User: The target is a putative pre-16S rRNA nuclease from Aquificaceae: MKVLALDYGSKRIGLALGDTSLNIASPLGVFENREGVVEKIRNLISEYRVSLLIVGLPLTPRGQKGQRAKEVEEFVKKLRESLPEEIELLMWDERYTTKEAYWLLQDLPPTKRKKLKDSLSAYIILKEYLESL

The starting binder is a nanobody: QVQLQESGGGLVQAGGSLRLSCTASGRTAGVNSMGWFRQAPGKDREFVAAINLFQGITDNAGSVKGRFTISRDNAKNTVYLQMNSLKPEDTAVYYCAASNYPFLTDLDDVDYWGQGTQVTVSS

The two are predicted to dock like this:
Amino acid sequence: MKVLALDYGSKRIGLALGDTSLNIASPLGVFENREGVVEKIRNLISEYRVSLLIVGLPLTPRGQKGQRAKEVEEFVKKLRESLPEEIELLMWDERYTTKEAYWLLQDLPPTKRKKLKDSLSAYIILKEYLESL
Amino acid sequence: QVQLQESGGGLVQAGGSLRLSCTASGRTAGVNSMGWFRQAPGKDREFVAAINLFQGITDNAGSVKGRFTISRDNAKNTVYLQMNSLKPEDTAVYYCAASNYPFLTDLDDVDYWGQGTQVTVSS
């Protein structure tokens, strides 16, 4: 099953692509968060035959929805309206991911570190999802 | 779409234990979290406990912390509520709940409800 993870930001959206049958994850970089980005994501889903979309949900440390979480929810609504019903969407609680993202950068070669930096949060979300299976 | 089936309710003496089960069926792929709410006679439905099915994060209401434990068996699409040291105040209808959100602590977060199971704790 092909899986796409998204890290929503006000300026950029981080992307990572994975496959549950192969147990692999790859960073894909970012899209600029501007008019047409939902269509770009839809095209990516079609191109790679993605069946599951995972979107990070940035809750406050106490588990409340701050401004970023509300923006993510609105973005998710736009995605659901644009995507075919058969595409499943999960929101991923990001409160417990920050330390692991940092350590992953330290262990990578410089060339991979640069590529991963731009999509690090999405890549970590996807790795955590794969490990949860 | 998603059906929730509770079991394990009943009558128990104060200080006793019960284990509730809730099995999800139907189109469960989008179900992210599951949990329990309860409603005592004349009171509002209140949160008891929840677990995230993928990340394993649990949350408990303060009134049951240390006495109730929520767990999951994803192979069976089932969550369990182990209720220990039961008190008469725990008497209520217990409702299984499921959500597309990664957390489940508010009535507004619930996407699917079970029919409820009665728990009665005698003094």

Where does it sit?

Model: It lies along the target strand from Glu88 to Asp93, with Leu57, Leu59, Glu73, Tyr96, Glu128 and Tyr129 nearby. Numbering is sequential along each chain, with no antibody scheme. All structures and outcomes here are computed rather than measured.

User: What do N32D and D109S do? Binder Asn32 touches target Leu90 and hydrogen-bonds to the Met91 backbone, while binder Asp109 grazes target Lys65.

Model: They are predicted to weaken binding greatly. The variant has no reliable placement, so its contacts are unknown. Aspartate lacks asparagine's hydrogen-bond donor, which may matter, but either substitution could be responsible.

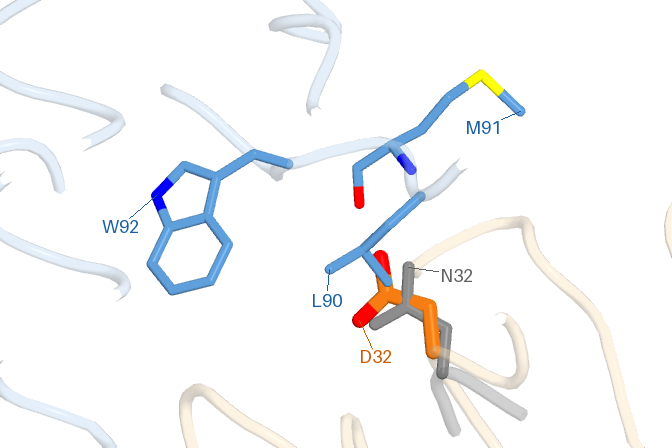
N32D beside target Leu90, Met91 and Trp92, with the old side chain gray, the new one orange and target residues blue. Here and below, any dashes link polar atoms that lie close in one sampled model; some don't hold up in repeat predictions, and the text doesn't count them.

User: What about G30K with Q55L? Binder Gly30 skims target Glu88 and Leu90; binder Gln55 meets target Trp92 and Asp93, hydrogen-bonding to the latter's backbone.

Model: This is a much poorer predicted binder, with no dependable pose. Lysine may crowd the strand, and leucine's side chain cannot supply that hydrogen bond.

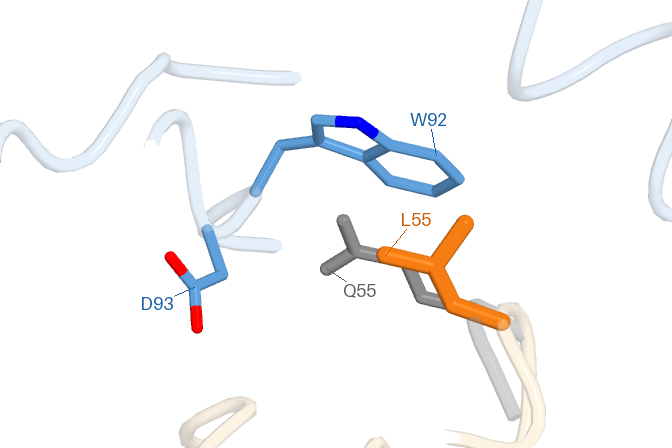
Q55L overlaid on the parent's pose, near target Trp92 and Asp93.

User: And P102A alone? In CDR3, Pro102 rests against target Leu57, Met91 and Asp93.

Model: Predicted binding is sharply reduced, and the binder's position becomes uncertain. Proline's ring probably both fills this patch and restrains the loop, which alanine would do poorly.

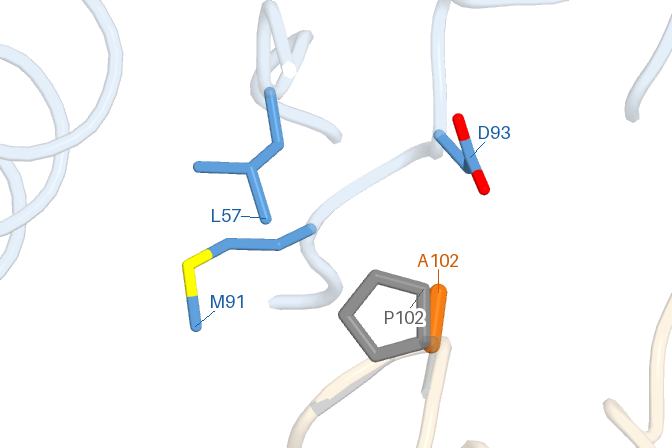
P102A overlaid on the parent's pose, with target Leu57, Met91 and Asp93.

User: How about I57N with F103Y? Binder Ile57 touches target Tyr96, and binder Phe103 touches target Leu59 and Lys65.

Model: The pair is favored by the calculation, and this variant becomes the parent. Asn57 and Tyr103 keep those contacts, and Tyr103 adds target Leu57 and a hydrogen bond to Glu73, although binder Tyr101 leaves target Lys65. The new hydroxyl may help, but neither substitution is isolated.

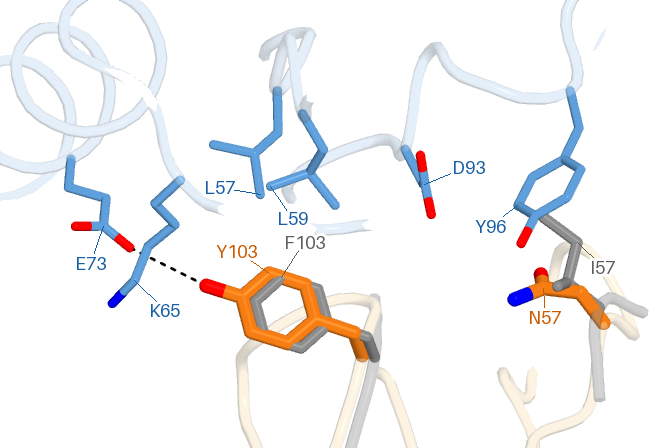
F103Y and I57N among target Leu57, Leu59, Lys65, Glu73 and Tyr96.

User: What of Q55M with N57R? These replace the CDR2 glutamine bonded to target Asp93 and the asparagine against target Tyr96.

Model: They are strongly disfavored, and no trustworthy pose emerges. Methionine, like leucine, removes the polar amide at position 55, a plausible cost, though the bulky Arg57 could also interfere.

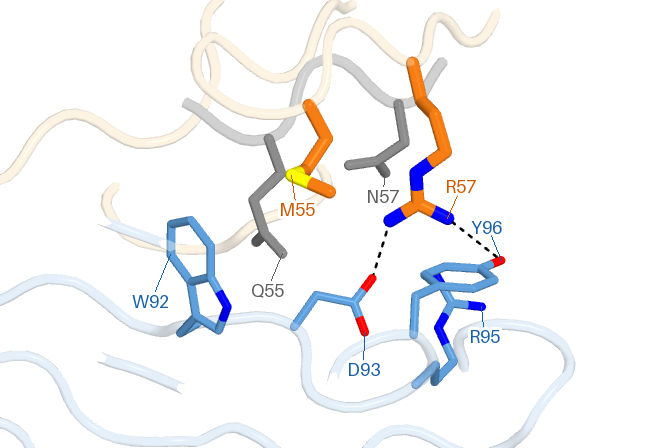
Q55M and N57R near target Trp92, Asp93, Arg95 and Tyr96.

User: And F54L with Y101F? Binder Phe54 lies against target Leu90, Trp92 and Tyr129; binder Tyr101 touches target Met91 and hydrogen-bonds to Glu73.

Model: Predicted binding falls steeply, leaving no clear binding mode. Leucine probably covers the aromatic patch less fully, and phenylalanine has no hydroxyl for the glutamate. Their effects cannot be separated.

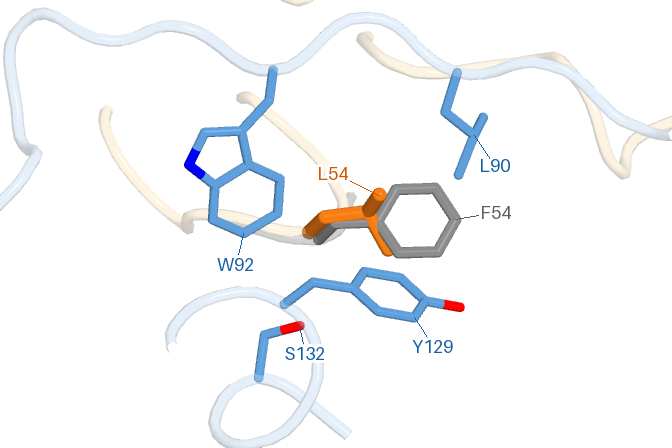
F54L beside target Leu90, Trp92, Tyr129 and Ser132.

User: What does Q55R do by itself? The parent's Gln55 still contacts target Trp92 and Asp93.

Model: It is predicted to strengthen binding and is carried forward. Arg55 keeps target Trp92 and the Asp93 backbone bond, lies against Tyr96 and forms a salt bridge with Glu128. Its length and charge likely let it reach that acid while still donating a hydrogen bond. Elsewhere, binder Asn57 leaves target Tyr96, and binder Arg27 trades a salt bridge with target Glu85 for contacts with Glu86 and Glu88.

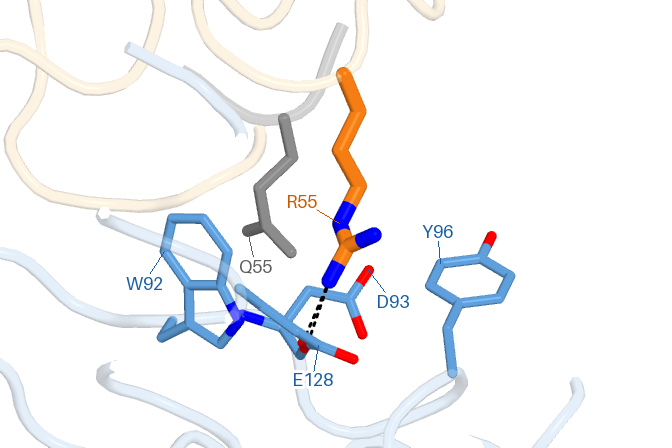
Q55R with target Trp92, Asp93, Tyr96 and Glu128.

User: How does G30A with Y101F fare? The binder's Gly30 backbone hydrogen-bonds to target Glu88, and its Tyr101 bonds to target Glu73 while touching Leu57 and Met91.

Model: It is computed to be highly unfavorable. Phe101 preserves the packing but loses the hydrogen bond. Ala30 touches target Glu88, but binder residues 29 and 30 both lose their backbone bonds to it. Either set of polar losses could explain the drop.

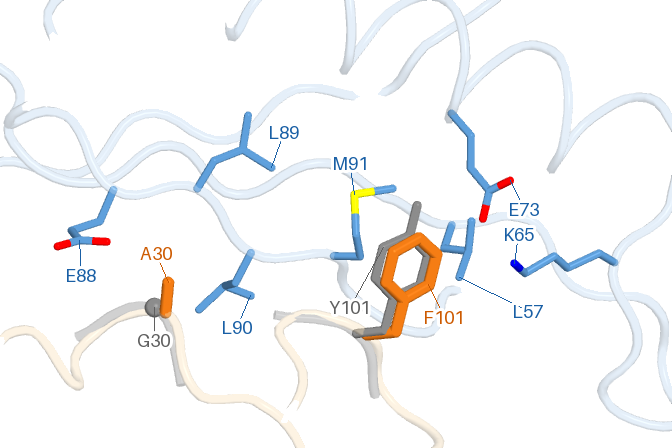
Y101F and G30A with target Leu57, Glu73, Glu88 and Met91.

User: What about S99T with D106S? Neither CDR3 residue has a persistent target contact.

Model: Predicted binding is improved, making this the new parent. The replacements also make no lasting contact, and binder Tyr103 loses target Leu57. The contacts do not explain the gain; an effect on loop shape is one possibility.

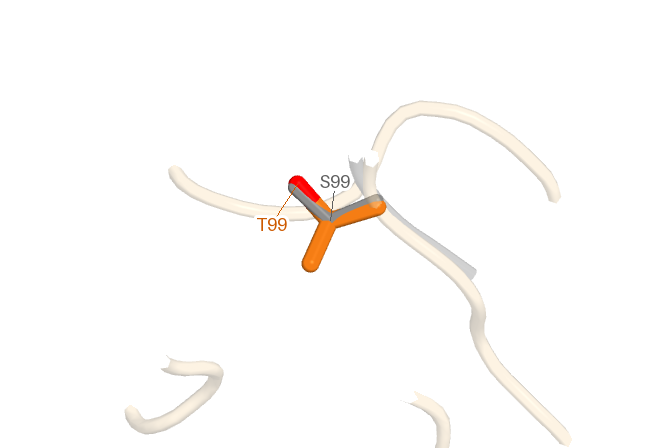
S99T, with no target residue close enough to draw.

User: And N32D with Y103T? Binder Asn32 bonds to the target's Met91 backbone, and binder Tyr103 now touches only target Leu59.

Model: The variant is a far poorer predicted binder. Asp32 stays against target Leu90 without the backbone bond, while Thr103 leaves target Leu59 and only brushes Arg95. Both variants containing Asp32 fit a need for a donor there, though neither isolates it.

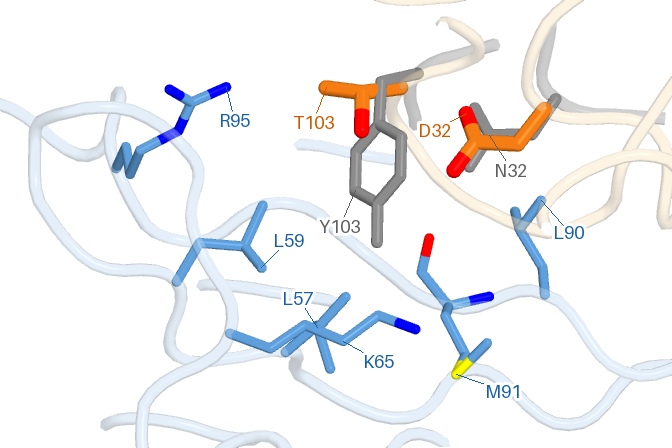
N32D and Y103T with target Leu59, Leu90, Met91 and Arg95.

User: What happens with N100I and Y101I? Binder Asn100 hydrogen-bonds to the target backbone at Leu89 and Met91; binder Tyr101 engages target Leu57, Glu73 and Met91.

Model: The calculation strongly disfavors them. Ile100 keeps the backbone-to-backbone bond with target Met91 but merely touches Leu89. Ile101 retains only target Met91, and binder Asn32 loses target Leu90. Branched, nonpolar side chains seem ill suited to replacing these hydrogen bonds and the ring's reach.

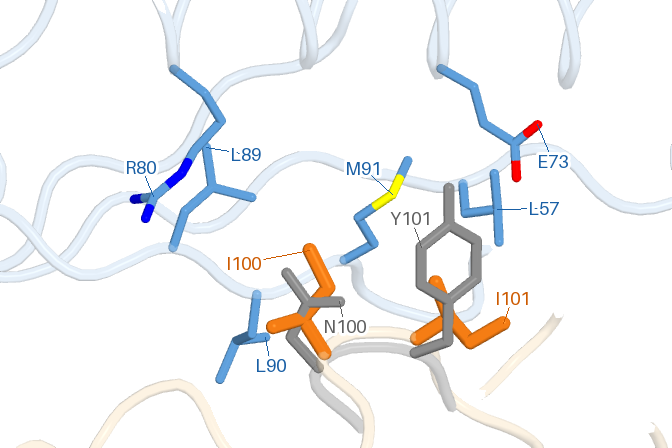
N100I and Y101I near target Leu57, Glu73, Leu89 and Met91.

User: Suppose R55Q and Y103F restore two starting residues. Binder Arg55 pairs with target Glu128, and binder Tyr103 rests on target Leu59.

Model: Predicted binding is greatly reduced. Gln55 keeps the target Asp93 backbone bond but loses Glu128 and Tyr96, while Phe103 touches target Leu57, Leu59 and Lys65. Given the earlier result for Q55R alone, the missing salt bridge probably contributes.

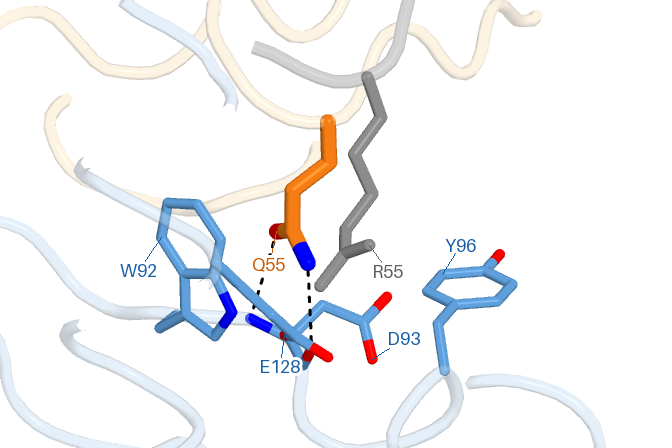
R55Q beside target Trp92, Asp93, Tyr96 and Glu128.

User: What about R27K with N100Q? Binder Arg27 contacts target Glu86 and Glu88, and the Asn100 side chain bonds to the target's Leu89 backbone.

Model: They are predicted to weaken binding. Lys27 keeps target Glu88 and a bond to the Glu86 backbone but loses the packing against Glu86. Gln100 retains its backbone pairing with target Met91 but loses Leu89, perhaps because the extra methylene misplaces its amide.

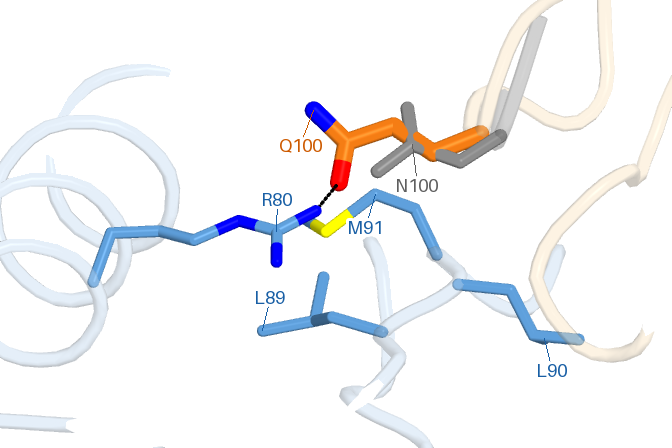
N100Q with target Arg80, Leu89, Leu90 and Met91.

User: And R55Y with Y103T, replacing the binder's partners for target Glu128 and Leu59?

Model: This is a poorer predicted binder. Tyr55 lies against target Trp92 and Tyr96 and hydrogen-bonds to Trp92 and Glu128, but the salt bridge and Asp93 backbone bond disappear. Thr103 makes only glancing contacts. Tyrosine may partly stand in for arginine, though the paired substitution leaves that uncertain.

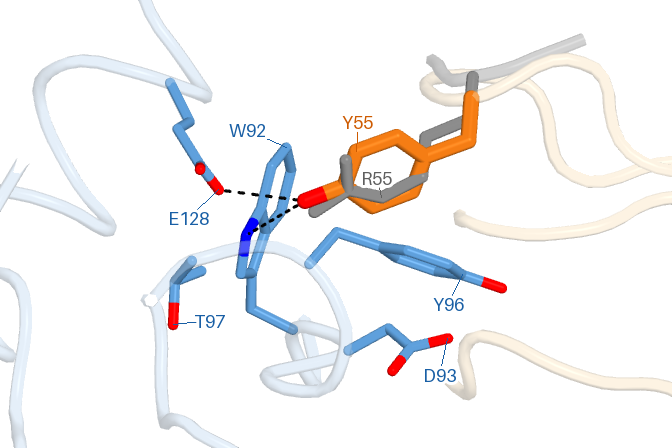
R55Y among target Trp92, Asp93, Tyr96 and Glu128.

User: How do R55Q and Y103W fare at those same contacts with target Glu128 and Leu59?

Model: They are computed to be very unfavorable. Gln55 again lacks the salt bridge, and Trp103 reaches only target Leu59, so the larger ring apparently cannot compensate. Binder Ala29 and Gly30 also lose their backbone bonds to target Glu88, although binder Arg27 gains a salt bridge to it.

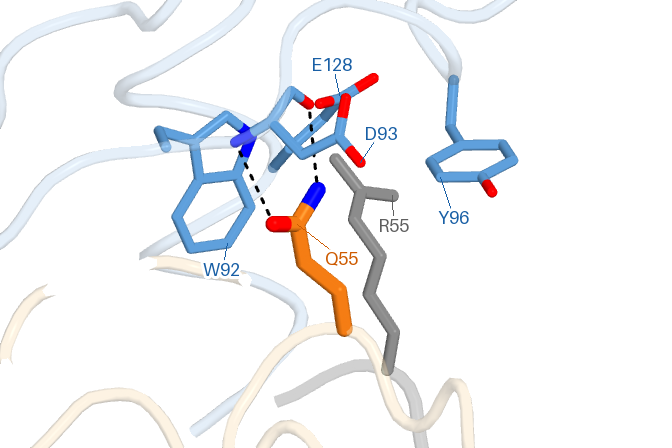
R55Q near target Trp92, Asp93, Tyr96 and Glu128.

User: What about G30R with P102M? Binder Gly30 bonds to target Glu88, and binder Pro102 sits against target Leu57, Met91 and Asp93.

Model: Predicted binding is much weaker, and the pose is unresolved. Arginine may crowd CDR1, while methionine gives up proline's rigidity, as alanine does.

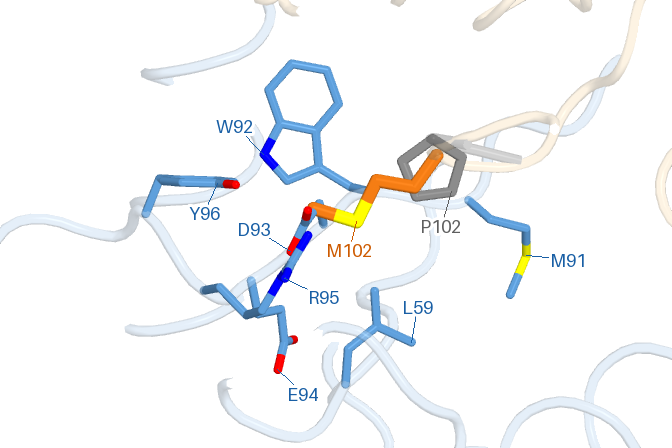
P102M overlaid on the parent's pose, near target Leu59, Met91, Trp92 and Asp93.

User: Which design is best overall?

Model: The parent carrying Q55R, I57N, S99T, F103Y and D106S is a far better predicted binder than the start, with a confidently modelled interface. Its sequence is: QVQLQESGGGLVQAGGSLRLSCTASGRTAGVNSMGWFRQAPGKDREFVAAINLFRGNTDNAGSVKGRFTISRDNAKNTVYLQMNSLKPEDTAVYYCAATNYPYLTSLDDVDYWGQGTQVTVSS

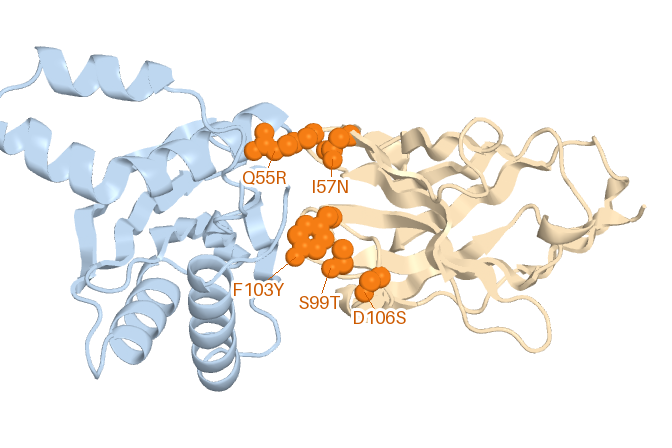
The final complex, with the target pale blue, the binder pale orange and side chains that differ from the start as orange spheres.

User: What does this target want from a binder?

Model: The predictions favor hydrogen bonds along the target's exposed strand, flanked by ring packing. Single substitutions give the clearest evidence: binder position 55 prefers arginine, a long, positive donor reaching target Asp93 and Glu128, and position 102 prefers proline against target Leu57 and Met91.

Paired substitutions suggest keeping the binder's short amides, Asn32 and Asn100, for the target backbone, Gly30 for a close approach to target Glu88, and Arg27 beside target Glu86. They also support binder Phe54 against target Trp92, Tyr101 with its hydroxyl on target Glu73, and Tyr103 against target Leu59. Binder Thr99 and Ser106 are favored together, for reasons the contacts leave open.

The calculations argue against enlarging binder position 30, placing an acid at 32, replacing Pro102, shrinking the aromatic residues, or exchanging the donors at 55, 100 and 101 for nonpolar side chains.